Designing a small helical binder for an HPr protein

A histidine that passes a phosphoryl group from one protein to the next is the signature of the HPr family, and it sits at the site examined here. Our target is an HPr family phosphocarrier protein from Lentisphaerota, and our binder is a 71-residue minibinder. Every structure and outcome below comes from computer prediction, and none was measured at the bench.

The target: MASKTVTIQNPHGIHVRPAMLIVKATQGYSGTITVCRPGETEINLNSALALMALALRLGDTVTVCVNGPDEKQKCNEISELIASKFDFPDT

The starting binder: MREEIKRLFREIMEVLKEIKEKDPSIEVESIDAVEKRMEYYFNGDDGDEEKVIERLRVLLDYLREFLEEMQ

Computed backbone of the complex, before any changes:
């Protein structure tokens, strides 16, 4: 099992579009990927709705846990994505 | 407090239905799975109703903003 704790850097929080991108990045991984707020129960990172329901906003922390093939690299990948700023231009 | 939570769930479900109607290709997870997760939080010994209400309000705001962007 690999785990990493990160801080949300996106000024708009983990709203619909970031949540969908994060969940999409977990697709095709054969292991398990979970997230939790400090002191709370883990949720599977396979649901954009469940991720949004954590209400993660700028400055909040979350812990990513990965169990499976290349779990350390996958954990870093997902953690970096969650902590990114998600610039979504309105073209 | 419990009434506000029920109201928020109904509003969330209504917005999710509208989103799905406008774009059926969006993978909207089961509303039932979200309900079960929220029930888990409420059935804990120290269910923090204020925390749950705040999280549901944030979720509803996210969904409403997304629905408006789809117009």
């Amino acid at each position: 099992m690999a785990s990493k704790t990160v801080t949300i850097q996106n000024p708009h929080g983990i709203h619909v579009r970031p949540a969908m991108l994060i969940v999409k990045a977990t697709q095709g991984y054969s292991g398990t990927i979970t997230v939790c707020r400090p002191g709370e129960t883990e949720i599977n990172l396979n649901s954009a709705l469940a991720l949004m329901a954590l209400a993660l906003r700028l400055g909040d922390t979350v812990t990513v846990c990965v169990n499976g093939p290349d779990e350390k690299q996958k954990c870093n990948e997902i953690s970096e994505l969650i902590a990114s700023k998600f610039d979504f231009p309105d073209t | 407090m419990r009434e506000e939570i029920k109201r928020l769930f109904r509003e969330i479900m209504e917005v999710l239905k509208e989103i799905k109607e406008k774009d059926p290709s969006i993978e909207v997870e089961s509303i039932d799975a979200v309900e079960k997760r929220m029930e888990y939080y409420f059935n804990g010994d120290d269910g923090d109703e204020e925390k749950v209400i705040e999280r549901l309000r944030v979720l509803l705001d996210y969904l409403r903003e997304f629905l408006e962007e789809m117009q």

Each mutant is built on the baseline, the best design so far, and compared with it. Mutations are always in the binder.

Binder V34, in helix 2, rests on target L49, and binder F66, in helix 3, rests on target V16. What does V34I/F66P do? Predicted binding is reduced. I34 adds target A53 and P66 still touches V16, so the contacts offer little explanation. Proline may disturb the helix, but the two mutations cannot be separated here.

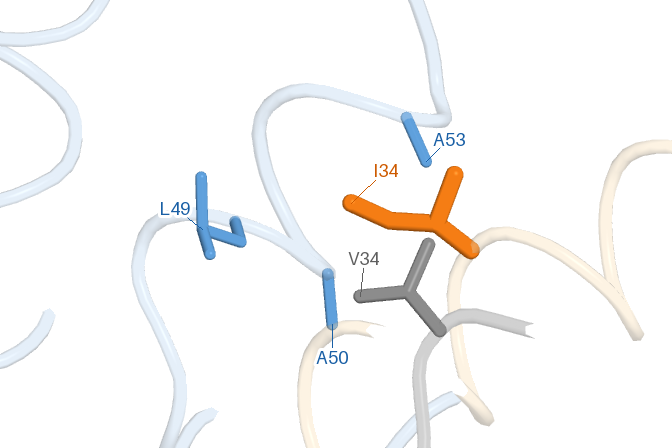
V34I beside target L49, A50 and A53, with the old side chain gray, the new one orange and target residues blue. The close-ups each come from a single predicted structure, whose polar contacts are dashed; the text goes by what most predictions agree on, which may be fewer bonds.

What about E29P, at a helix 2 position that lies against target S47? This also lowers predicted binding. The proline touches target L49 instead, while binder V34 loses its contact there, suggesting that the helix settles less favorably.

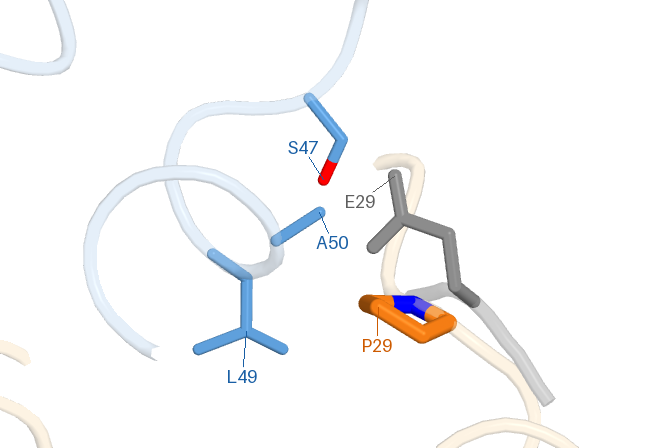
E29P near target S47, L49 and A50, with the old binder laid onto the new pose.

Binder Y62, in helix 3, packs against target I14, H15 and M52 and hydrogen-bonds to the backbone of L56. How does Y62P fare? Predicted binding falls sharply, and no reliable pose emerges. Proline lacks the reach of tyrosine and cannot donate a backbone hydrogen bond to its own helix, and both may matter.

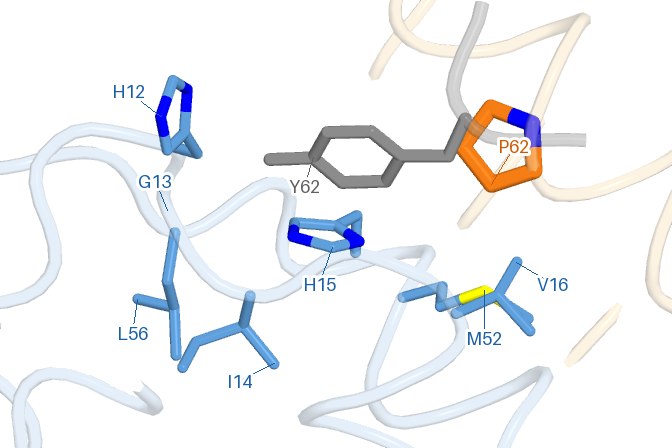
Y62P with target I14, H15, M52 and L56.

On the same helix, binder E54 forms a salt bridge with target R57. What follows from E54P? Predicted binding is essentially unchanged. P54 has no lasting target contact, binder Y62 loses its hydrogen bond, and binder L59 picks up target L49. The salt bridge appears dispensable, perhaps because water competes for such charges.

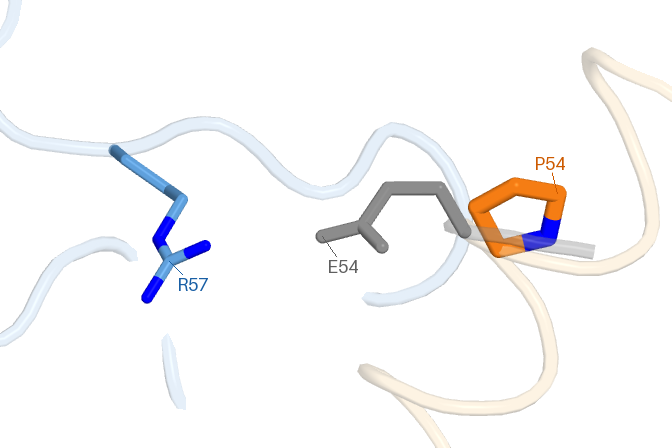
E54P and target R57.

Now take Y62T: what happens when threonine faces target I14, H15, M52 and L56 in place of the ring? Predicted binding is reduced, and again the pose is uncertain. Threonine keeps a hydroxyl but holds it close to the backbone, so it is probably too short to span this site.

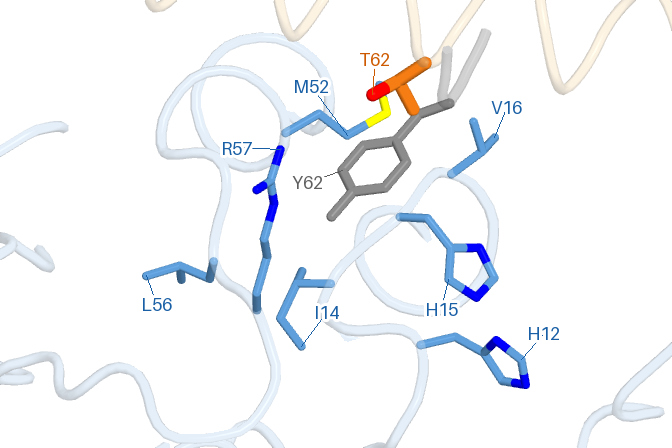
Y62T with target I14, H15, M52 and L56.

Binder D32, in helix 2, has no consistent contact with the target. Does D32E matter? It makes no real difference to predicted binding. Glutamate keeps the charge and likewise finds no partner, as we might expect away from the interface.

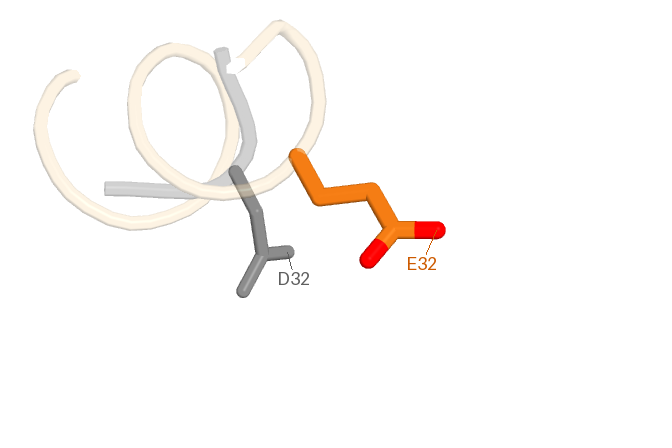
D32E, with the old binder laid onto the new pose and no target residue near enough to draw.

Binder L63, in helix 3, touches target L49. What comes of L63F? Predicted binding is greatly improved, and this mutant becomes the baseline. The ring meets both L49 and M52 of the target, and the pose shifts. Binder S30 now hydrogen-bonds to target S47 and touches L49, and binder V34 reaches A53, though binder L59 leaves M52. The broader nonpolar side chain probably fills this greasy patch better and reseats its neighbors.

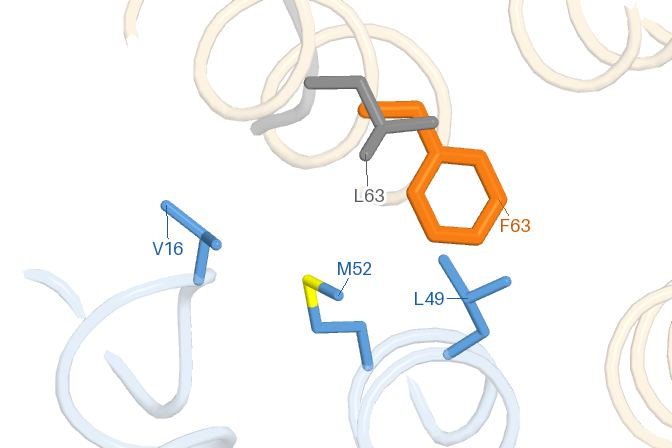
L63F with target V16, L49 and M52.

In the shifted pose, binder R37, in helix 2, pairs with target E40, hydrogen-bonds to T41 and lies on A53 and L54. Binder E69, in helix 3, only grazes target V16. What do we expect of R37K/E69H? The pair reduces predicted binding. Lysine keeps the other contacts but drops the salt bridge, H69 makes no stable contact, and binder Y40 loses its hydrogen bond to the T41 backbone. Arginine's broader charged tip may suit this loop better, though either mutation could be responsible.

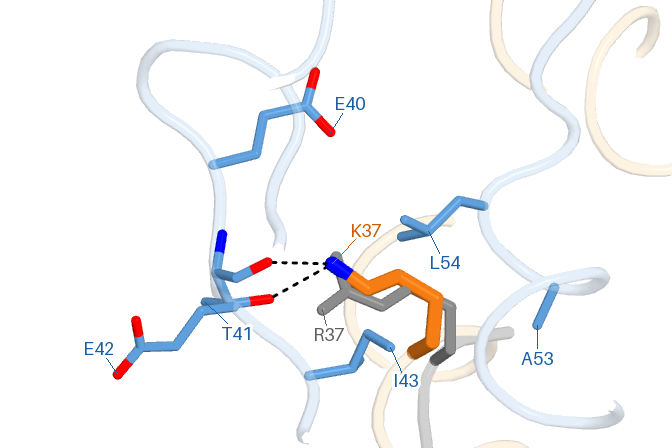
R37K with target E40, T41, A53 and L54.

Binder F66 now covers target V16, M20, L49 and M52. Where does F66M leave us? Predicted binding stays about level. Methionine gives up M20 and keeps the rest, so a flexible nonpolar chain seems an adequate substitute for this ring.

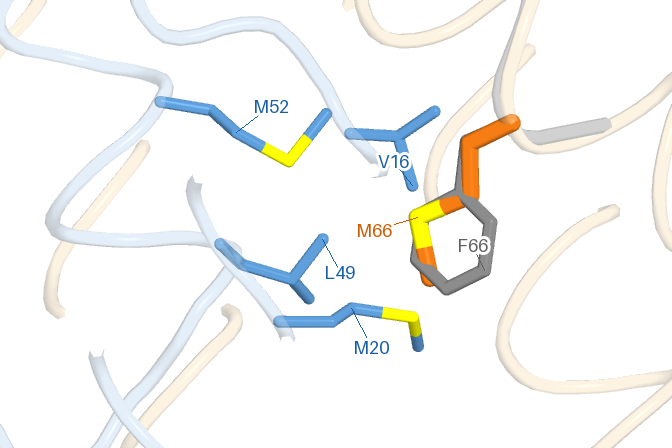
F66M with target V16, M20, L49 and M52.

Binder G47 sits in a loop with no regular target contact, while binder L59, in helix 3, touches target A53 and A55. What is the effect of G47Y/L59I? Predicted binding hardly moves. Y47 finds no partner, and I59 keeps only A53. Target L49 trades binder S30 for binder I26, and such small gains and losses may cancel.

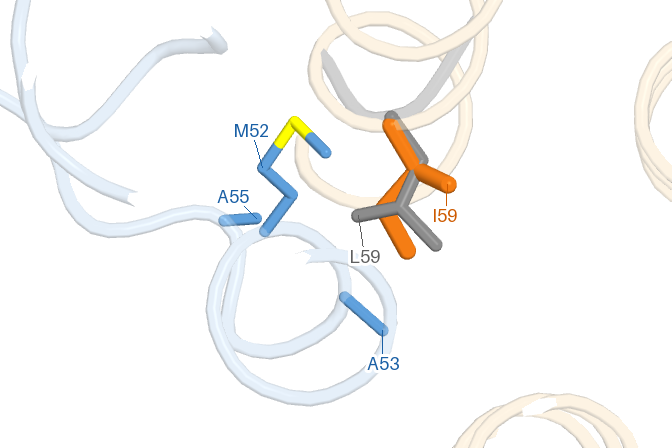
L59I with target M52, A53 and A55.

In helix 2, binder V34 touches target L49 and A53, and binder Y40 lies on target E40 and T41, hydrogen-bonding to the T41 backbone. What about V34I/Y40W? Predicted binding drops steeply. I34 adds target A50, but W40 keeps only E40, and binder R37 loses a hydrogen bond to T41. A loosened hold on that loop is a plausible cause, although V34I may contribute.

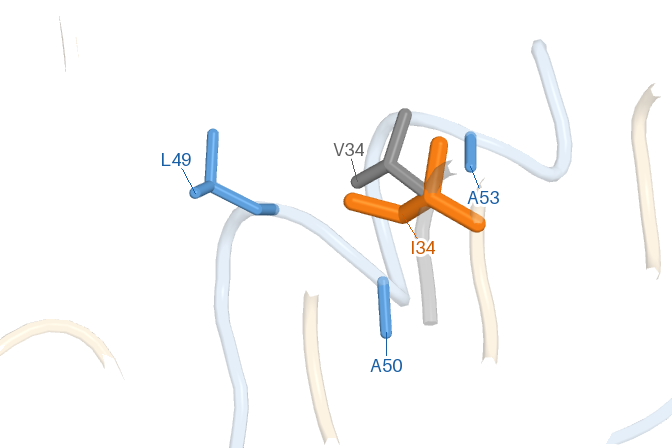
V34I with target L49, A50 and A53.

Next, A33M/Y40T changes that same tyrosine, along with a helix 2 alanine that just brushes target A50. What results? Again predicted binding is greatly reduced. M33 settles against A50, but T40 falls out of contact, and binder R37 loses the same hydrogen bond to target T41. Neither mutant isolates position 40, yet both suggest that tyrosine's length and hydroxyl help organize this loop contact.

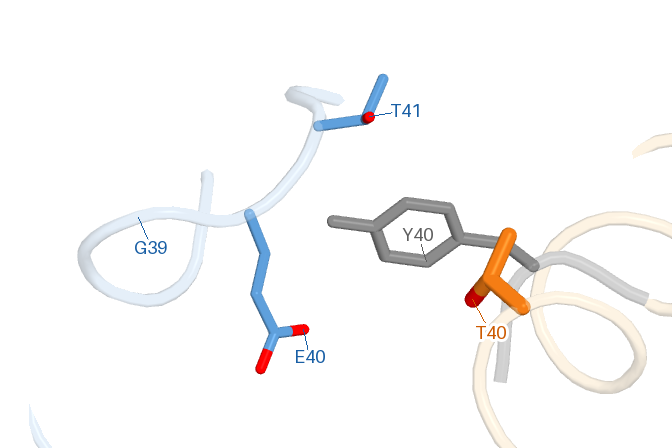
Y40T with target G39, E40 and T41.

Binder S30, in helix 2, hydrogen-bonds to target S47 and touches L49, while binder L59 meets target A53 and A55. How does S30E/L59M compare? Predicted binding is improved, and both mutations join F63 in the baseline. E30 keeps the hydrogen bond and also packs against S47, M59 touches only A53, and binder I26 reaches target L49. Binder R37 loses its salt bridge to target E40, so that pairing is apparently not essential. Longer, flexible side chains may fit better here, but we cannot say which mutation helps.

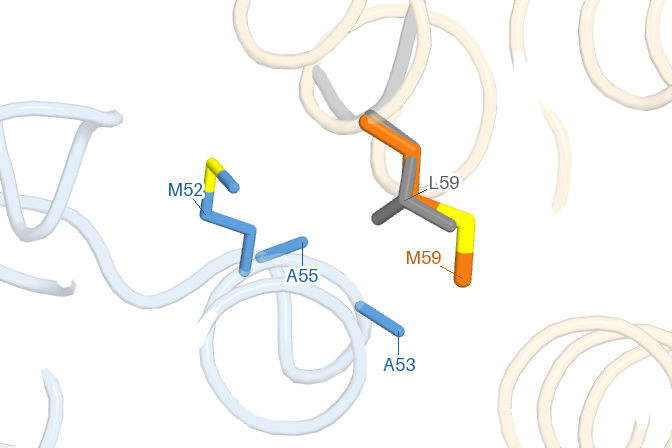
L59M with target M52, A53 and A55.

Binder V58, in helix 3, lies on target A55 and R57. Binder Y62 now hydrogen-bonds to the backbone of target H12 and L56 and touches I14, H15, M52 and A55. What happens with V58I/Y62R? Predicted binding is about the same. I58 keeps valine's partners, while R62 gives up M52 and A55 but adds a hydrogen bond to the I14 backbone. Binder E65 loses target H15, so the exchange may simply balance.

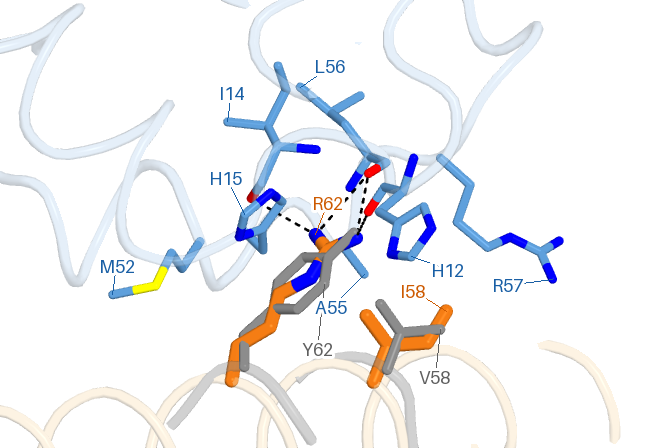
V58I and Y62R with target H12, I14, H15, A55, L56 and R57.

And Y62R alone, replacing those same tyrosine contacts? Once more, predicted binding holds steady. Arginine bonds to the backbone of target H12, I14 and L56 and packs against I14, H15 and M52, while binder E65 again lets go of H15. Set beside proline and threonine, this suggests that position 62 needs length and a hydrogen-bond donor at the tip, with the ring optional.

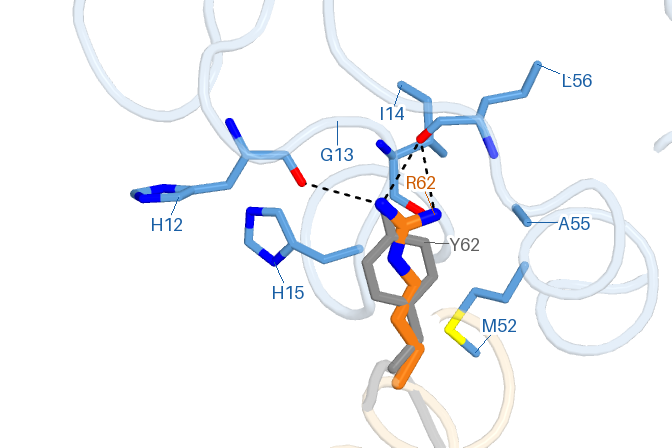
Y62R with target H12, I14, H15, M52 and L56.

Return to binder V34, against target L49 and A53. What does V34L bring? It weakens predicted binding. Leucine touches L49 and A50, and the neighbors move: binder R37 leaves target A53 and L54, and binder E30 stops packing against S47. The extra bulk probably nudges helix 2 out of place, which would also fit the losses in both V34I mutants.

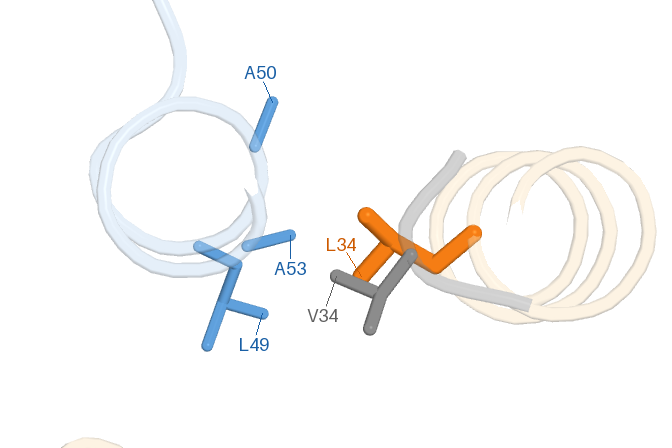
V34L with target L49, A50 and A53.

Binder R37 hydrogen-bonds to target T41 and lies on A53 and L54. Binder R55, in helix 3, pairs with target E40 and touches A55, but also sits against the like charge of the target's own R37. What does R37G/R55Y do? The reduction in predicted binding is large. Y55 bonds to the backbone of target A53, but the salt bridge is gone and G37 makes no lasting contact. Binder Y40 also loses T41. Stripping these polar links probably outweighs any relief from repulsion, and glycine may loosen the helix, though neither mutation is tested alone.

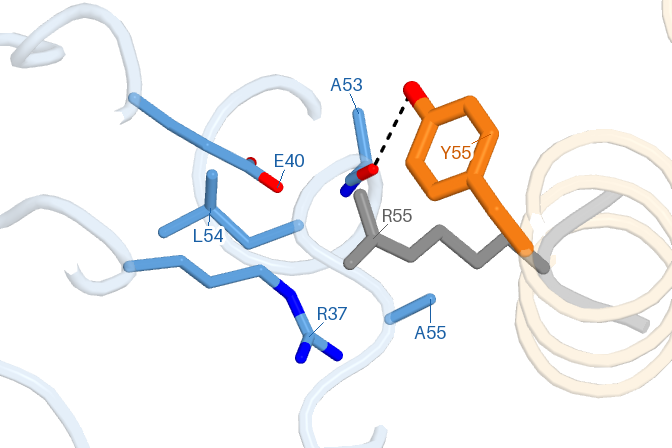
R55Y with target R37, E40, A53, L54 and A55.

Binder V58 touches target A55 and R57, and its neighbor M59 touches A53. What should we expect from V58P/M59L? Predicted binding is much reduced. L59 regains A55, but P58 only skims its partners, binder E54 loses target R57, and binder Y62 loses its bond to the H12 backbone. Leucine served at position 59 in earlier baselines, so a proline distorting the middle of helix 3 is the likelier cause.

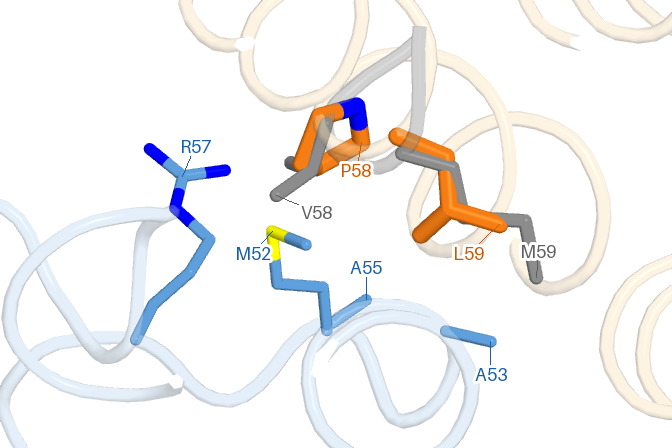
V58P and M59L with target M52, A53, A55 and R57.

The best design overall is therefore S30E/L59M/L63F, with a confidently modelled interface and predicted binding greatly improved over the start.

Its sequence: MREEIKRLFREIMEVLKEIKEKDPSIEVEEIDAVEKRMEYYFNGDDGDEEKVIERLRVMLDYFREFLEEMQ

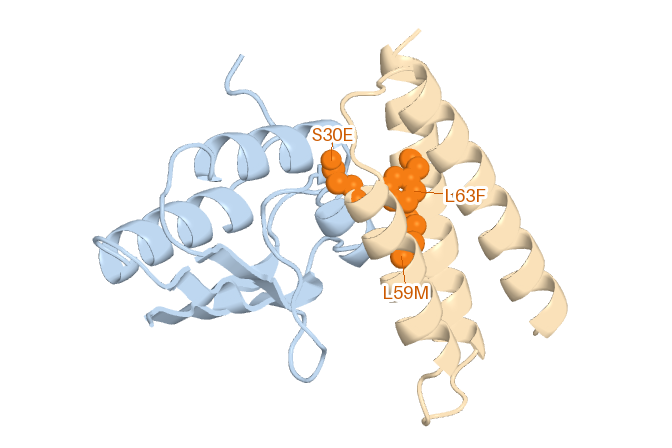
The final complex, with the target pale blue, the binder pale orange and the side chains that differ from the start as orange spheres.

So what does this target want? The predictions favor nonpolar cover for target V16, L49, M52 and A53: phenylalanine at binder position 63, phenylalanine or methionine at 66, and a compact valine at 34. They favor a long hydrogen-bond donor, tyrosine or arginine, at 62, reaching the target backbone near H15. Around target E40 and T41 they favor keeping binder R37, Y40 and R55, though that evidence comes from paired mutations. Binder E30 and M59 are favored together, while the salt bridge from binder E54 seems optional. The changes to avoid are short side chains at 62, extra bulk at 34, loss of the hydrogen bonds to target T41, and proline in the contacting helices, which was tolerated only at 54.